# A nanobody against an actinomycete carrier domain

The target was a carrier domain-containing protein from Actinomycetes, possibly just one domain of it.

Target sequence: MTTTEQTEAIRTQVRAYLTEELATPVADDLNIFGAGLANSLFTIQLVTYVERAFGVQVGTDELDEVHFCSVDAITAFVAAKPARSVA

Starting nanobody, numbered sequentially along the chain: QVQLVESGGGSVQAGGSLRLSCAASGNTSSIIIVGWFRQAPGKEREGVAALEVADGNTYYADSVKGRFTVSLDNAKNTVYLQMNSLKPEDTALYYCAAMVRLRGSSPPGRGLKLYWGQGTQVTVSA

Modelled complex:
């Protein structure tokens, strides 16, 4: 339950970011590269945003279009990062 | 594995021009995108321009279109940002970034790595 709530919070935040930056509503499963909405400049900005907003590091083998192509993909990538344990 | 060194920053009056350079060294043949970013005091870092190495395609932020030009000298492994008609609003620390395609890593997670330079200051006086 808490994990589901955390994932939905991430999704809401990512959706809001992409909607604002691309100046159009984006469906959660829309591939923003395939739709021509994202370019090479935006790609670097997006990676930087994800690291800063969610406190994660995008590793050398993790910067992949499959991880960043949509709201759903970014959400899954962030949610799969190790969570801090509640001791 | 890739190092980026920016140069060419300085102070200039509004309406003037500067040319920034980003010299790349190391495994430069794997660079696929080079970009310029800037951060003004009290603002978020923002994208300025990018160049795709394979096709030569370029992209610009709306605020710099028609004034800034990004280009590549493959022989020198150097990317340039020509900044014309400079405004006080262009005052910022300018960073070069390179996106590198990784090959020969562990099979899972083929990907890209982002490298940053340390930045060069551009100051435009009214």
């Amino acid at each position: 339950m808490t994990t589901t709530e955390q994932t939905e919070a991430i999704r809401t935040q990512v959706r809001a970011y992409l909607t604002e930056e691309l100046a159009t509503p984006v469906a959660d499963d829309l591939n923003i590269f395939g739709a021509g909405l994202a370019n090479s400049l935006f790609t670097i900005q997006l990676v930087t945003y994800v690291e800063r907003a969610f406190g994660v590091q995008v590793g050398t083998d993790e910067l992949d279009e499959v991880h960043f192509c949509s709201v759903d993909a970014i959400t899954a990538f962030v949610a799969a990062k190790p969570a801090r344990s509640v001791a | 594995q890739v190092q980026l060194v920016e140069s060419g920053g300085g102070s200039v009056q509004a309406g003037g021009s500067l040319r920034l350079s980003c010299a790349a060294s190391g495994n430069t043949s794997s660079i696929i995108i080079v970009g310029w970013f800037r951060q003004a005091p009290g603002k978020e870092r923002e994208g300025v321009a990018a160049l795709e190495v394979a096709d030569g395609n370029t992209y610009y932020a709306d605020s710099v279109k028609g004034r800034f030009t990004v280009s590549l000298d493959n022989a020198k492994n150097t990317v340039y940002l020509q900044m014309n008609s400079l405004k006080p609003e262009d005052t910022a620390l300018y960073y070069c970034a390179a996106m590198v395609r990784l090959r020969g890593s562990s099979p899972p997670g083929r990907g890209l790595k982002l490298y940053w330079g340390q930045g060069t200051q551009v100051t435009v006086s009214a």

Every structure and effect on binding described here is a computed prediction, a plausible estimate and not a measurement.

## CDR3 and the target's Thr60 loop

The first design carried p.Leu102Asn in the nanobody's CDR3 and ranked level with the starting sequence, which remained the template, the best design so far. Leu102 had rested against target Thr60. The complex with the polar asparagine could not be modelled reliably, so what replaced that contact was unknown.

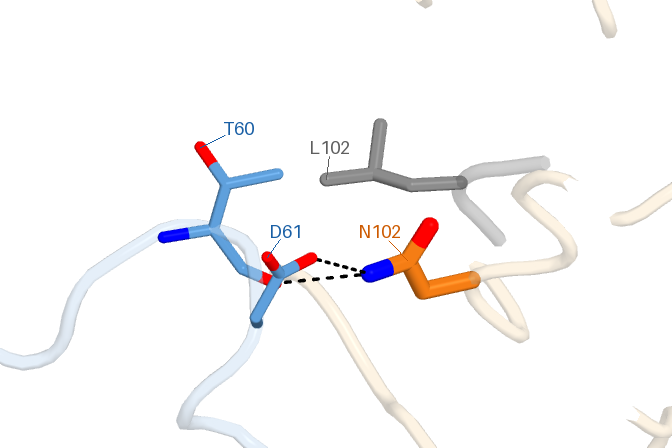
The p.Leu102Asn swap near target Thr60 and Asp61, with the old side chain gray, the new one orange and target residues blue. Dashes in these pictures mark polar contacts in a single prediction; the text goes by what most predictions agree on, which may be fewer bonds.

Further along CDR3, p.Gly111Glu was predicted to be harmful and was dropped. The glycine had only grazed target Leu63, and the new design's placement was uncertain. Glutamate may have restricted a backbone that needed glycine's freedom, or brought negative charge too near target Asp61.

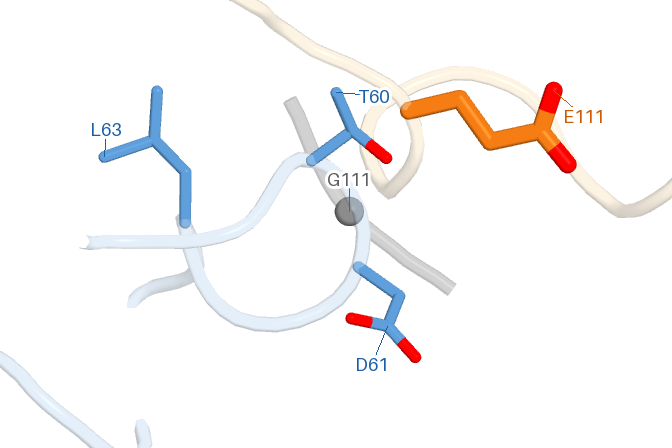
The p.Gly111Glu swap with target Thr60, Asp61 and Leu63.

The nearby swap p.Gly109Lys was predicted to be harmless but offered no gain, so the template stood. Neither residue made lasting contact with the target, which probably left room for a long, charged side chain. A backbone hydrogen bond between nanobody Leu112 and target Leu63 disappeared without evident cost.

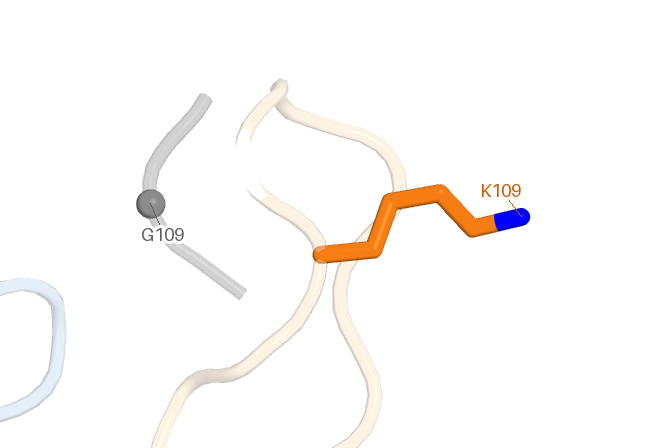
The p.Gly109Lys swap, with the old binder laid onto the new pose and no target residue near enough to draw.

## CDR contacts at target Ser40 and Leu63

With p.Ile33Val in CDR1, the design ranked better and became the template. Valine lay against target Ser40 just as isoleucine had, and the differences appeared in CDR3. Nanobody Met99 exchanged its contact with target Thr43 for one with Ile44, while the backbone of nanobody Leu112 switched its hydrogen bond from target Leu63 to Thr60. Removing a single carbon, while keeping a branched, nonpolar side chain, may have let the loops settle more comfortably.

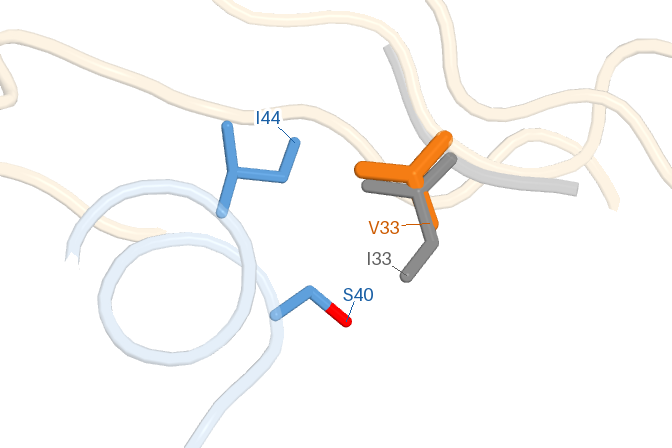
The p.Ile33Val swap beside target Ser40 and Ile44.

In CDR2, p.Tyr59Arg was predicted to be severely damaging and was not kept. The tyrosine had covered target Asn39 and Ser40, where a loop enters a helix, and the arginine design found no dependable binding position. A flexible, charged chain was probably a poor substitute for a flat ring. The beginning of a helix also carries partial positive charge, which may have disfavored arginine.

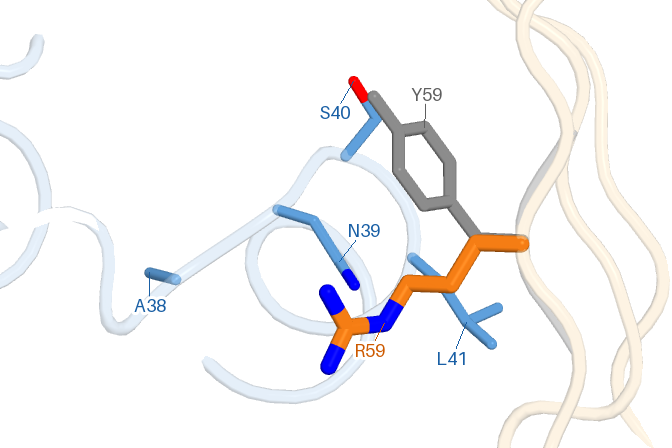
The p.Tyr59Arg variant laid onto the earlier design's pose, with target Ala38, Asn39, Ser40 and Leu41.

The CDR3 swap p.Arg110Phe ranked worse, leaving the template unchanged. Arg110 had no stable partner on the target in that template, and the phenylalanine complex was too uncertain to interpret, so contacts did not explain the loss. A large hydrophobic ring may simply have been unsuited to an exposed position near acidic target Asp64.

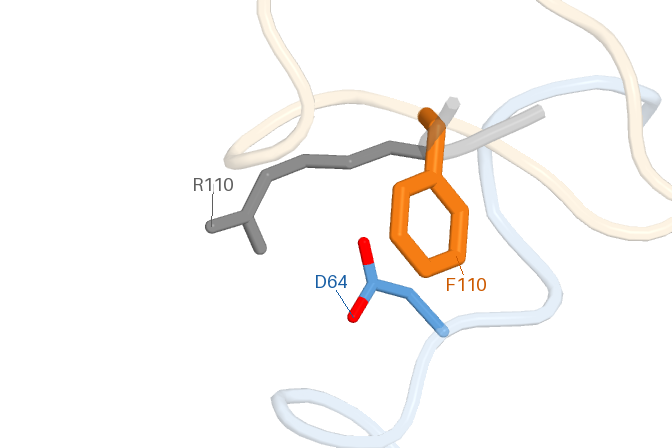
The p.Arg110Phe variant laid onto the earlier design's pose, with target Asp64.

Two residues along, p.Leu112Lys was predicted to be highly advantageous and was carried forward in a new template. Lysine preserved both the backbone hydrogen bond to target Thr60 and the contact with Leu63, while nanobody Tyr59 lost its contact with target Ser40. None of this accounted for so large a gain. One possibility was that lysine's hydrocarbon stem stood in for leucine while its positive tip complemented the acidic stretch from target Asp61 to Asp64, although no salt bridge from it was seen.

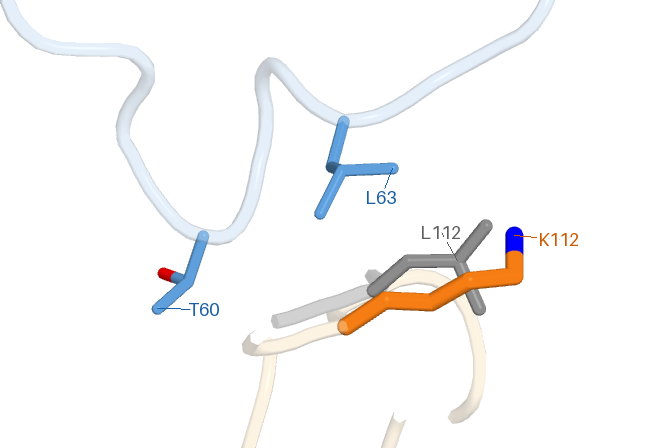
The p.Leu112Lys swap with target Thr60 and Leu63.

## Target Leu41, Ile44 and Asp64

The design bearing p.Ala50Trp in CDR2 ranked far worse and was discarded. Alanine's methyl group had sat directly against target Leu41, whereas the tryptophan design could not be placed with confidence. Although tryptophan can pair well with leucine, there was probably no space here for its double ring.

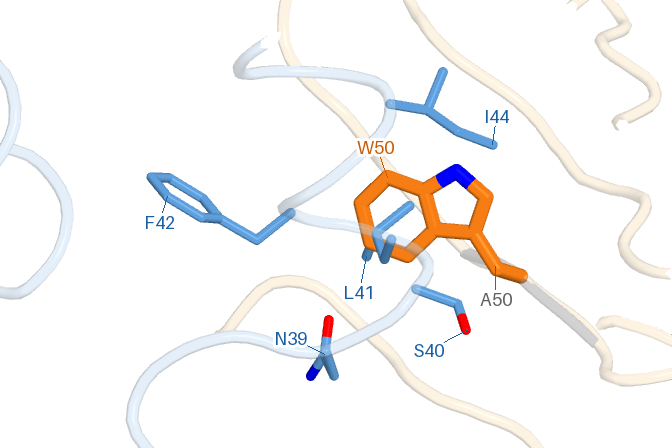
The p.Ala50Trp variant laid onto the earlier design's pose, with target Asn39, Ser40, Leu41, Phe42 and Ile44.

In CDR3, p.Met99Ile was predicted to be harmful, and methionine stayed. Isoleucine kept the contact with target Ile44 and also reached Leu63, but the interface shifted elsewhere. In the nanobody's framework, Gly47 lost its backbone hydrogen bond to target Gln45, and Glu44 parted from target Tyr49. Nanobody Tyr59 regained target Ser40 but left Leu41. The stiffer, branched side chain may have nudged the whole binder out of a fit that pliable methionine allowed.

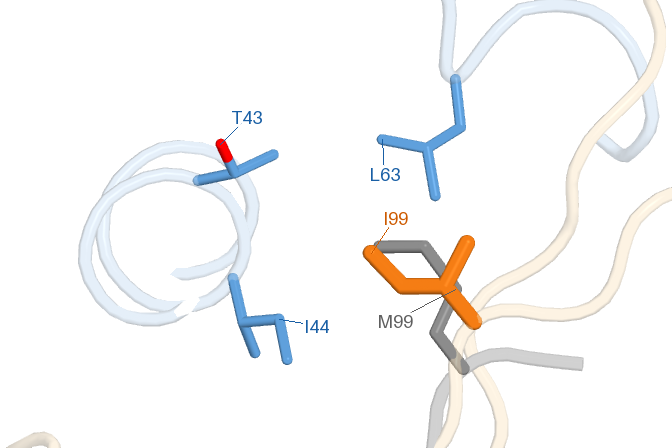
The p.Met99Ile swap among target Thr43, Ile44 and Leu63.

Near the end of CDR3, p.Leu114Tyr ranked much worse and was set aside. In the template, the leucine spanned target Ile44 and Leu63, while the tyrosine design gave no trustworthy arrangement. A broad, rigid ring with a polar tip presumably fitted this aliphatic patch poorly.

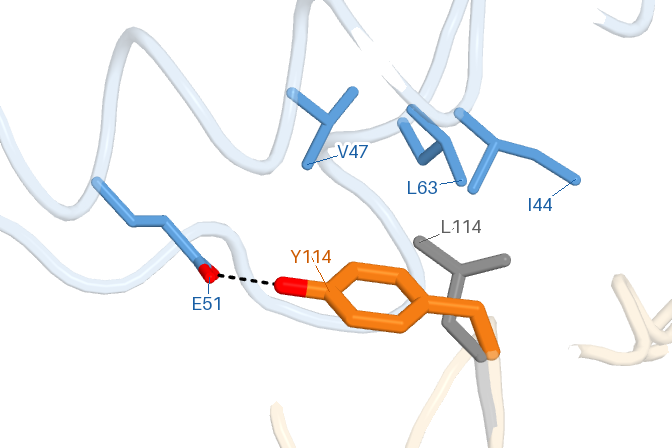
The p.Leu114Tyr swap with target Ile44, Val47, Glu51 and Leu63.

The swap p.Arg110Asn was predicted to be tolerated, with no advantage that would change the template. Arg110 by now formed a salt bridge with target Asp64. Asparagine gave this up and found no regular partner, while nanobody Glu44 gained close contact with target Arg52. The bridge thus seemed dispensable, as exposed ion pairs often are because water competes for both charges. Beside the earlier phenylalanine result, this suggested that polarity mattered more here than charge.

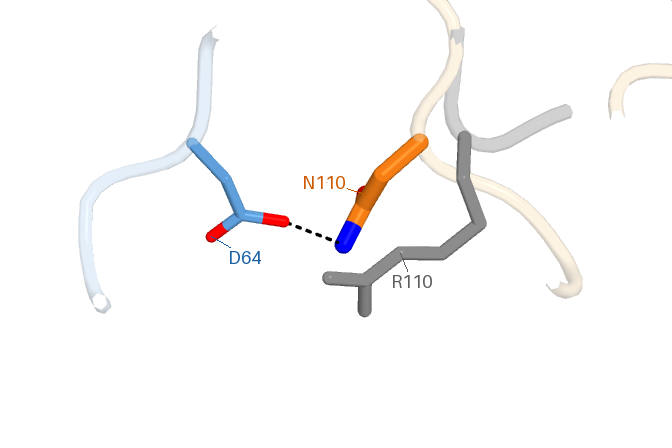
The p.Arg110Asn swap opposite target Asp64.

Back in CDR2, p.Ala50Lys was predicted to be very harmful and was not retained. Alanine's contact with target Leu41 gave way to a complex with no well-defined geometry. Tryptophan and lysine differ in chemistry but both far exceed alanine in size, pointing to crowding as the shared problem. Burying lysine's charge against a leucine may have added to the cost.

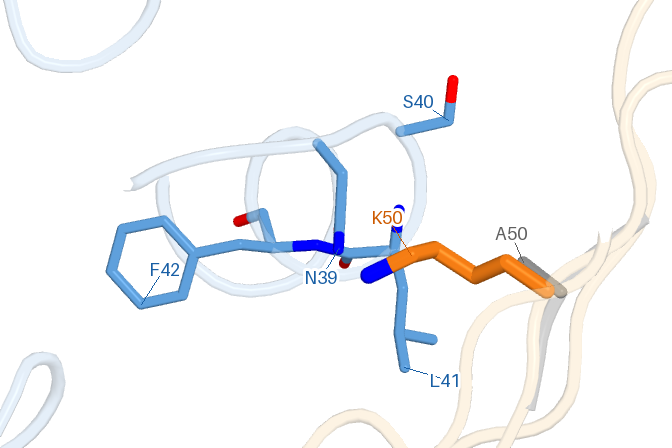
The p.Ala50Lys variant laid onto the earlier design's pose, with target Asn39, Ser40, Leu41 and Phe42.

## Target Ser40, Thr60 and the Ile44 patch

In CDR1, p.Val33Ser ranked far worse, so valine was kept. Where valine had pressed against target Ser40, serine only brushed Ser40 and Ile44. Other contacts fell away too: nanobody Met99 with target Ile44, Tyr59 with target Leu41, and Glu44 with target Tyr49. Serine was probably too small and polar to fill the space and support the neighboring loops.

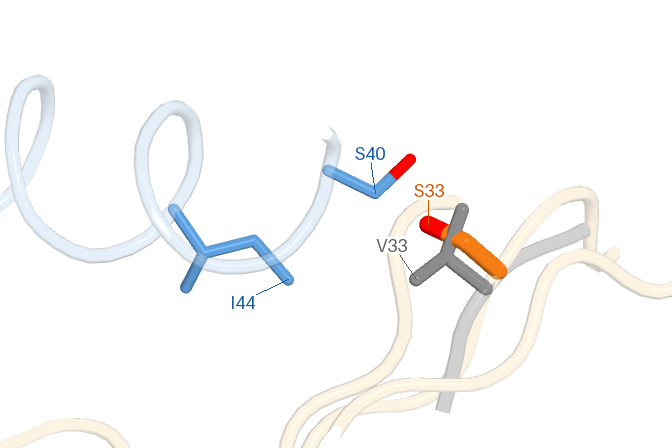
The p.Val33Ser swap beside target Ser40 and Ile44.

The CDR3 swap p.Leu102Ile was predicted to be harmless, ranking about even with the template, which it did not replace. Isoleucine met target Thr60 as leucine had. Nanobody Tyr59 picked up target Ser40, and framework Trp116 reached target Thr48, without an overall benefit. The position of the side chain's branch appeared to matter little here.

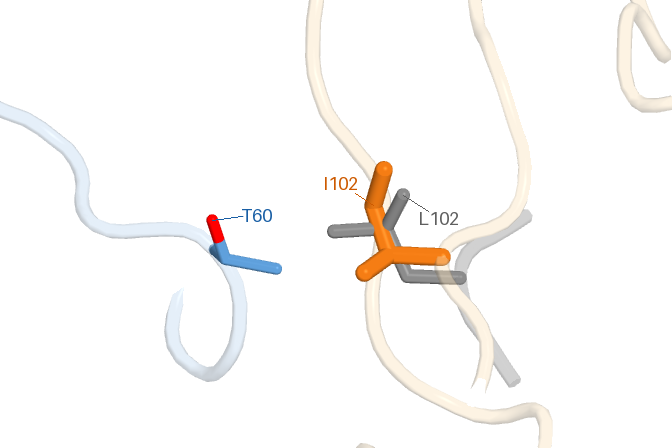
The p.Leu102Ile swap against target Thr60.

The design with p.Glu52Met in CDR2 was predicted to be strongly damaging and went no further. Glu52 had both touched target Ser40 and formed a hydrogen bond with it, and with methionine the binding position became unresolved. Methionine is similar in length but lacks the carboxylate, a strong hydrogen-bond acceptor well suited to a serine at the start of a helix. That polar interaction was therefore likely to be an anchor.

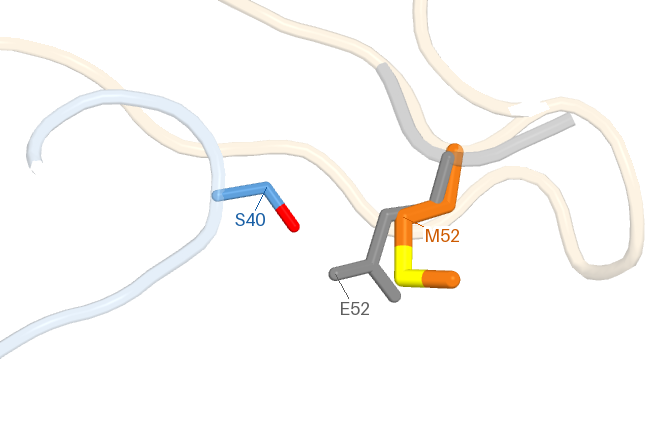
The p.Glu52Met variant laid onto the earlier design's pose, with target Ser40.

Another CDR1 swap, p.Val33His, ranked far below the template and was dropped. Histidine kept valine's contact with target Ser40 and even added a hydrogen bond to it. However, nanobody Glu52 no longer lay snugly against that serine, Leu114 lost target Leu63, and Glu44 lost target Tyr49. The ring may have crowded out better interactions. Together, isoleucine, valine, serine and histidine suggested a narrow preference for a compact, nonpolar residue.

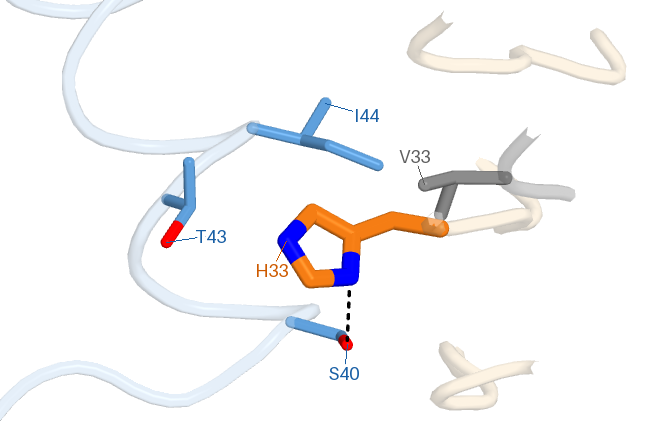
The p.Val33His swap with target Ser40, Thr43 and Ile44.

In CDR3, p.Leu102Val was predicted to be tolerated, with no real change in rank, and the template kept its leucine. The shorter valine still reached target Thr60, and nanobody Glu44 drew closer to target Arg52. Since asparagine and isoleucine had also made little difference, this contact was probably peripheral.

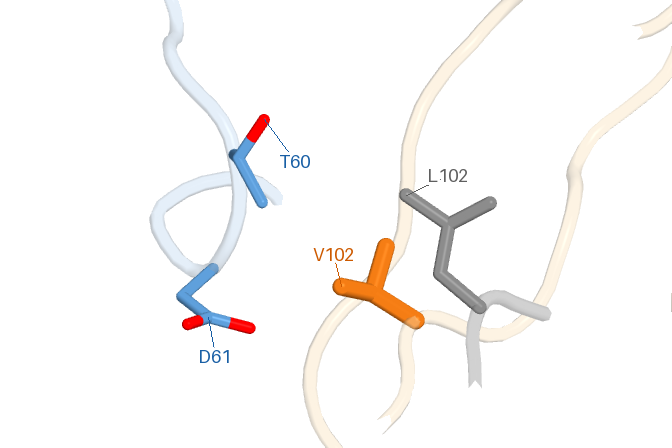
The p.Leu102Val swap near target Thr60 and Asp61.

The CDR3 swap p.Leu114Ile was predicted to be helpful, and this design became the template. Isoleucine held on to target Ile44 and Leu63 and extended the contact to Val47. In the framework, Trp116 gained target Thr48 and Glu44 settled against target Arg52, while the CDR3 salt bridge from Arg110 to target Asp64 was lost. Unlike tyrosine, isoleucine changed the shape without adding bulk or polarity, and its branch near the backbone probably filled the hydrophobic patch more completely.

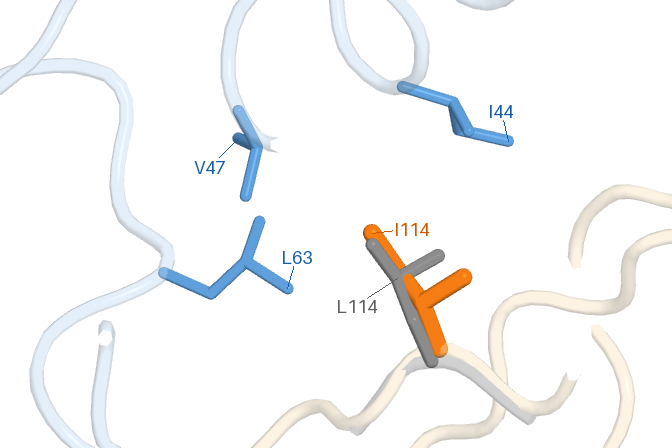
The p.Leu114Ile swap among target Ile44, Val47 and Leu63.

## The assembled interface

The best design overall combined p.Ile33Val, p.Leu112Lys and p.Leu114Ile. It ranked far better than the starting nanobody, and its interface was predicted with confidence.

Final sequence: QVQLVESGGGSVQAGGSLRLSCAASGNTSSIIVVGWFRQAPGKEREGVAALEVADGNTYYADSVKGRFTVSLDNAKNTVYLQMNSLKPEDTALYYCAAMVRLRGSSPPGRGKKIYWGQGTQVTVSA

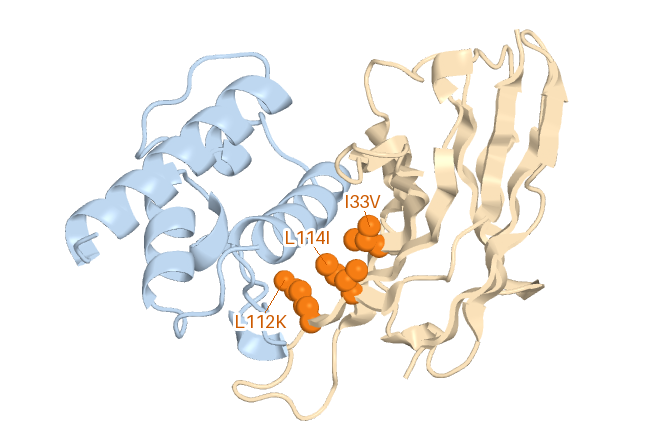
The whole final complex, with the target pale blue, the binder pale orange and the side chains that differ from the start as orange spheres.

## What the target wanted from a binder

Around target Asn39, Ser40 and Leu41, the predictions favored a closely fitted set of nanobody residues: compact, nonpolar valine at 33, tiny alanine at 50, hydrogen-bonding glutamate at 52 and aromatic tyrosine at 59.

Over the hydrophobic surface of target Ile44, Val47 and Leu63, they favored aliphatic side chains of the appropriate shape, with flexible methionine at binder position 99 and branched isoleucine at 114. At binder position 112 they preferred lysine to leucine, with its backbone bonded to target Thr60 and its side chain near an acidic loop.

The framework also carried the modelled interface, although it was never varied. Its Phe37 lay against target Leu41, Ile44 and Gln45, and its Trp116 against target Ile44 and Thr48. The backbone of binder Gly47 bonded to target Gln45, and binder Glu44 formed a salt bridge with target Arg52.

Binder positions 102 and 109 accepted every swap tried, and 110 accepted a neutral polar residue. The predictions argued against bulk at binder position 50, serine or histidine at 33, loss of the carboxylate at 52, arginine at 59, isoleucine at 99, glutamate at 111, and aromatic rings at 110 or 114. An added contact or hydrogen bond did not ensure a better rank, and the predictions favored side chains that preserved the fit around them.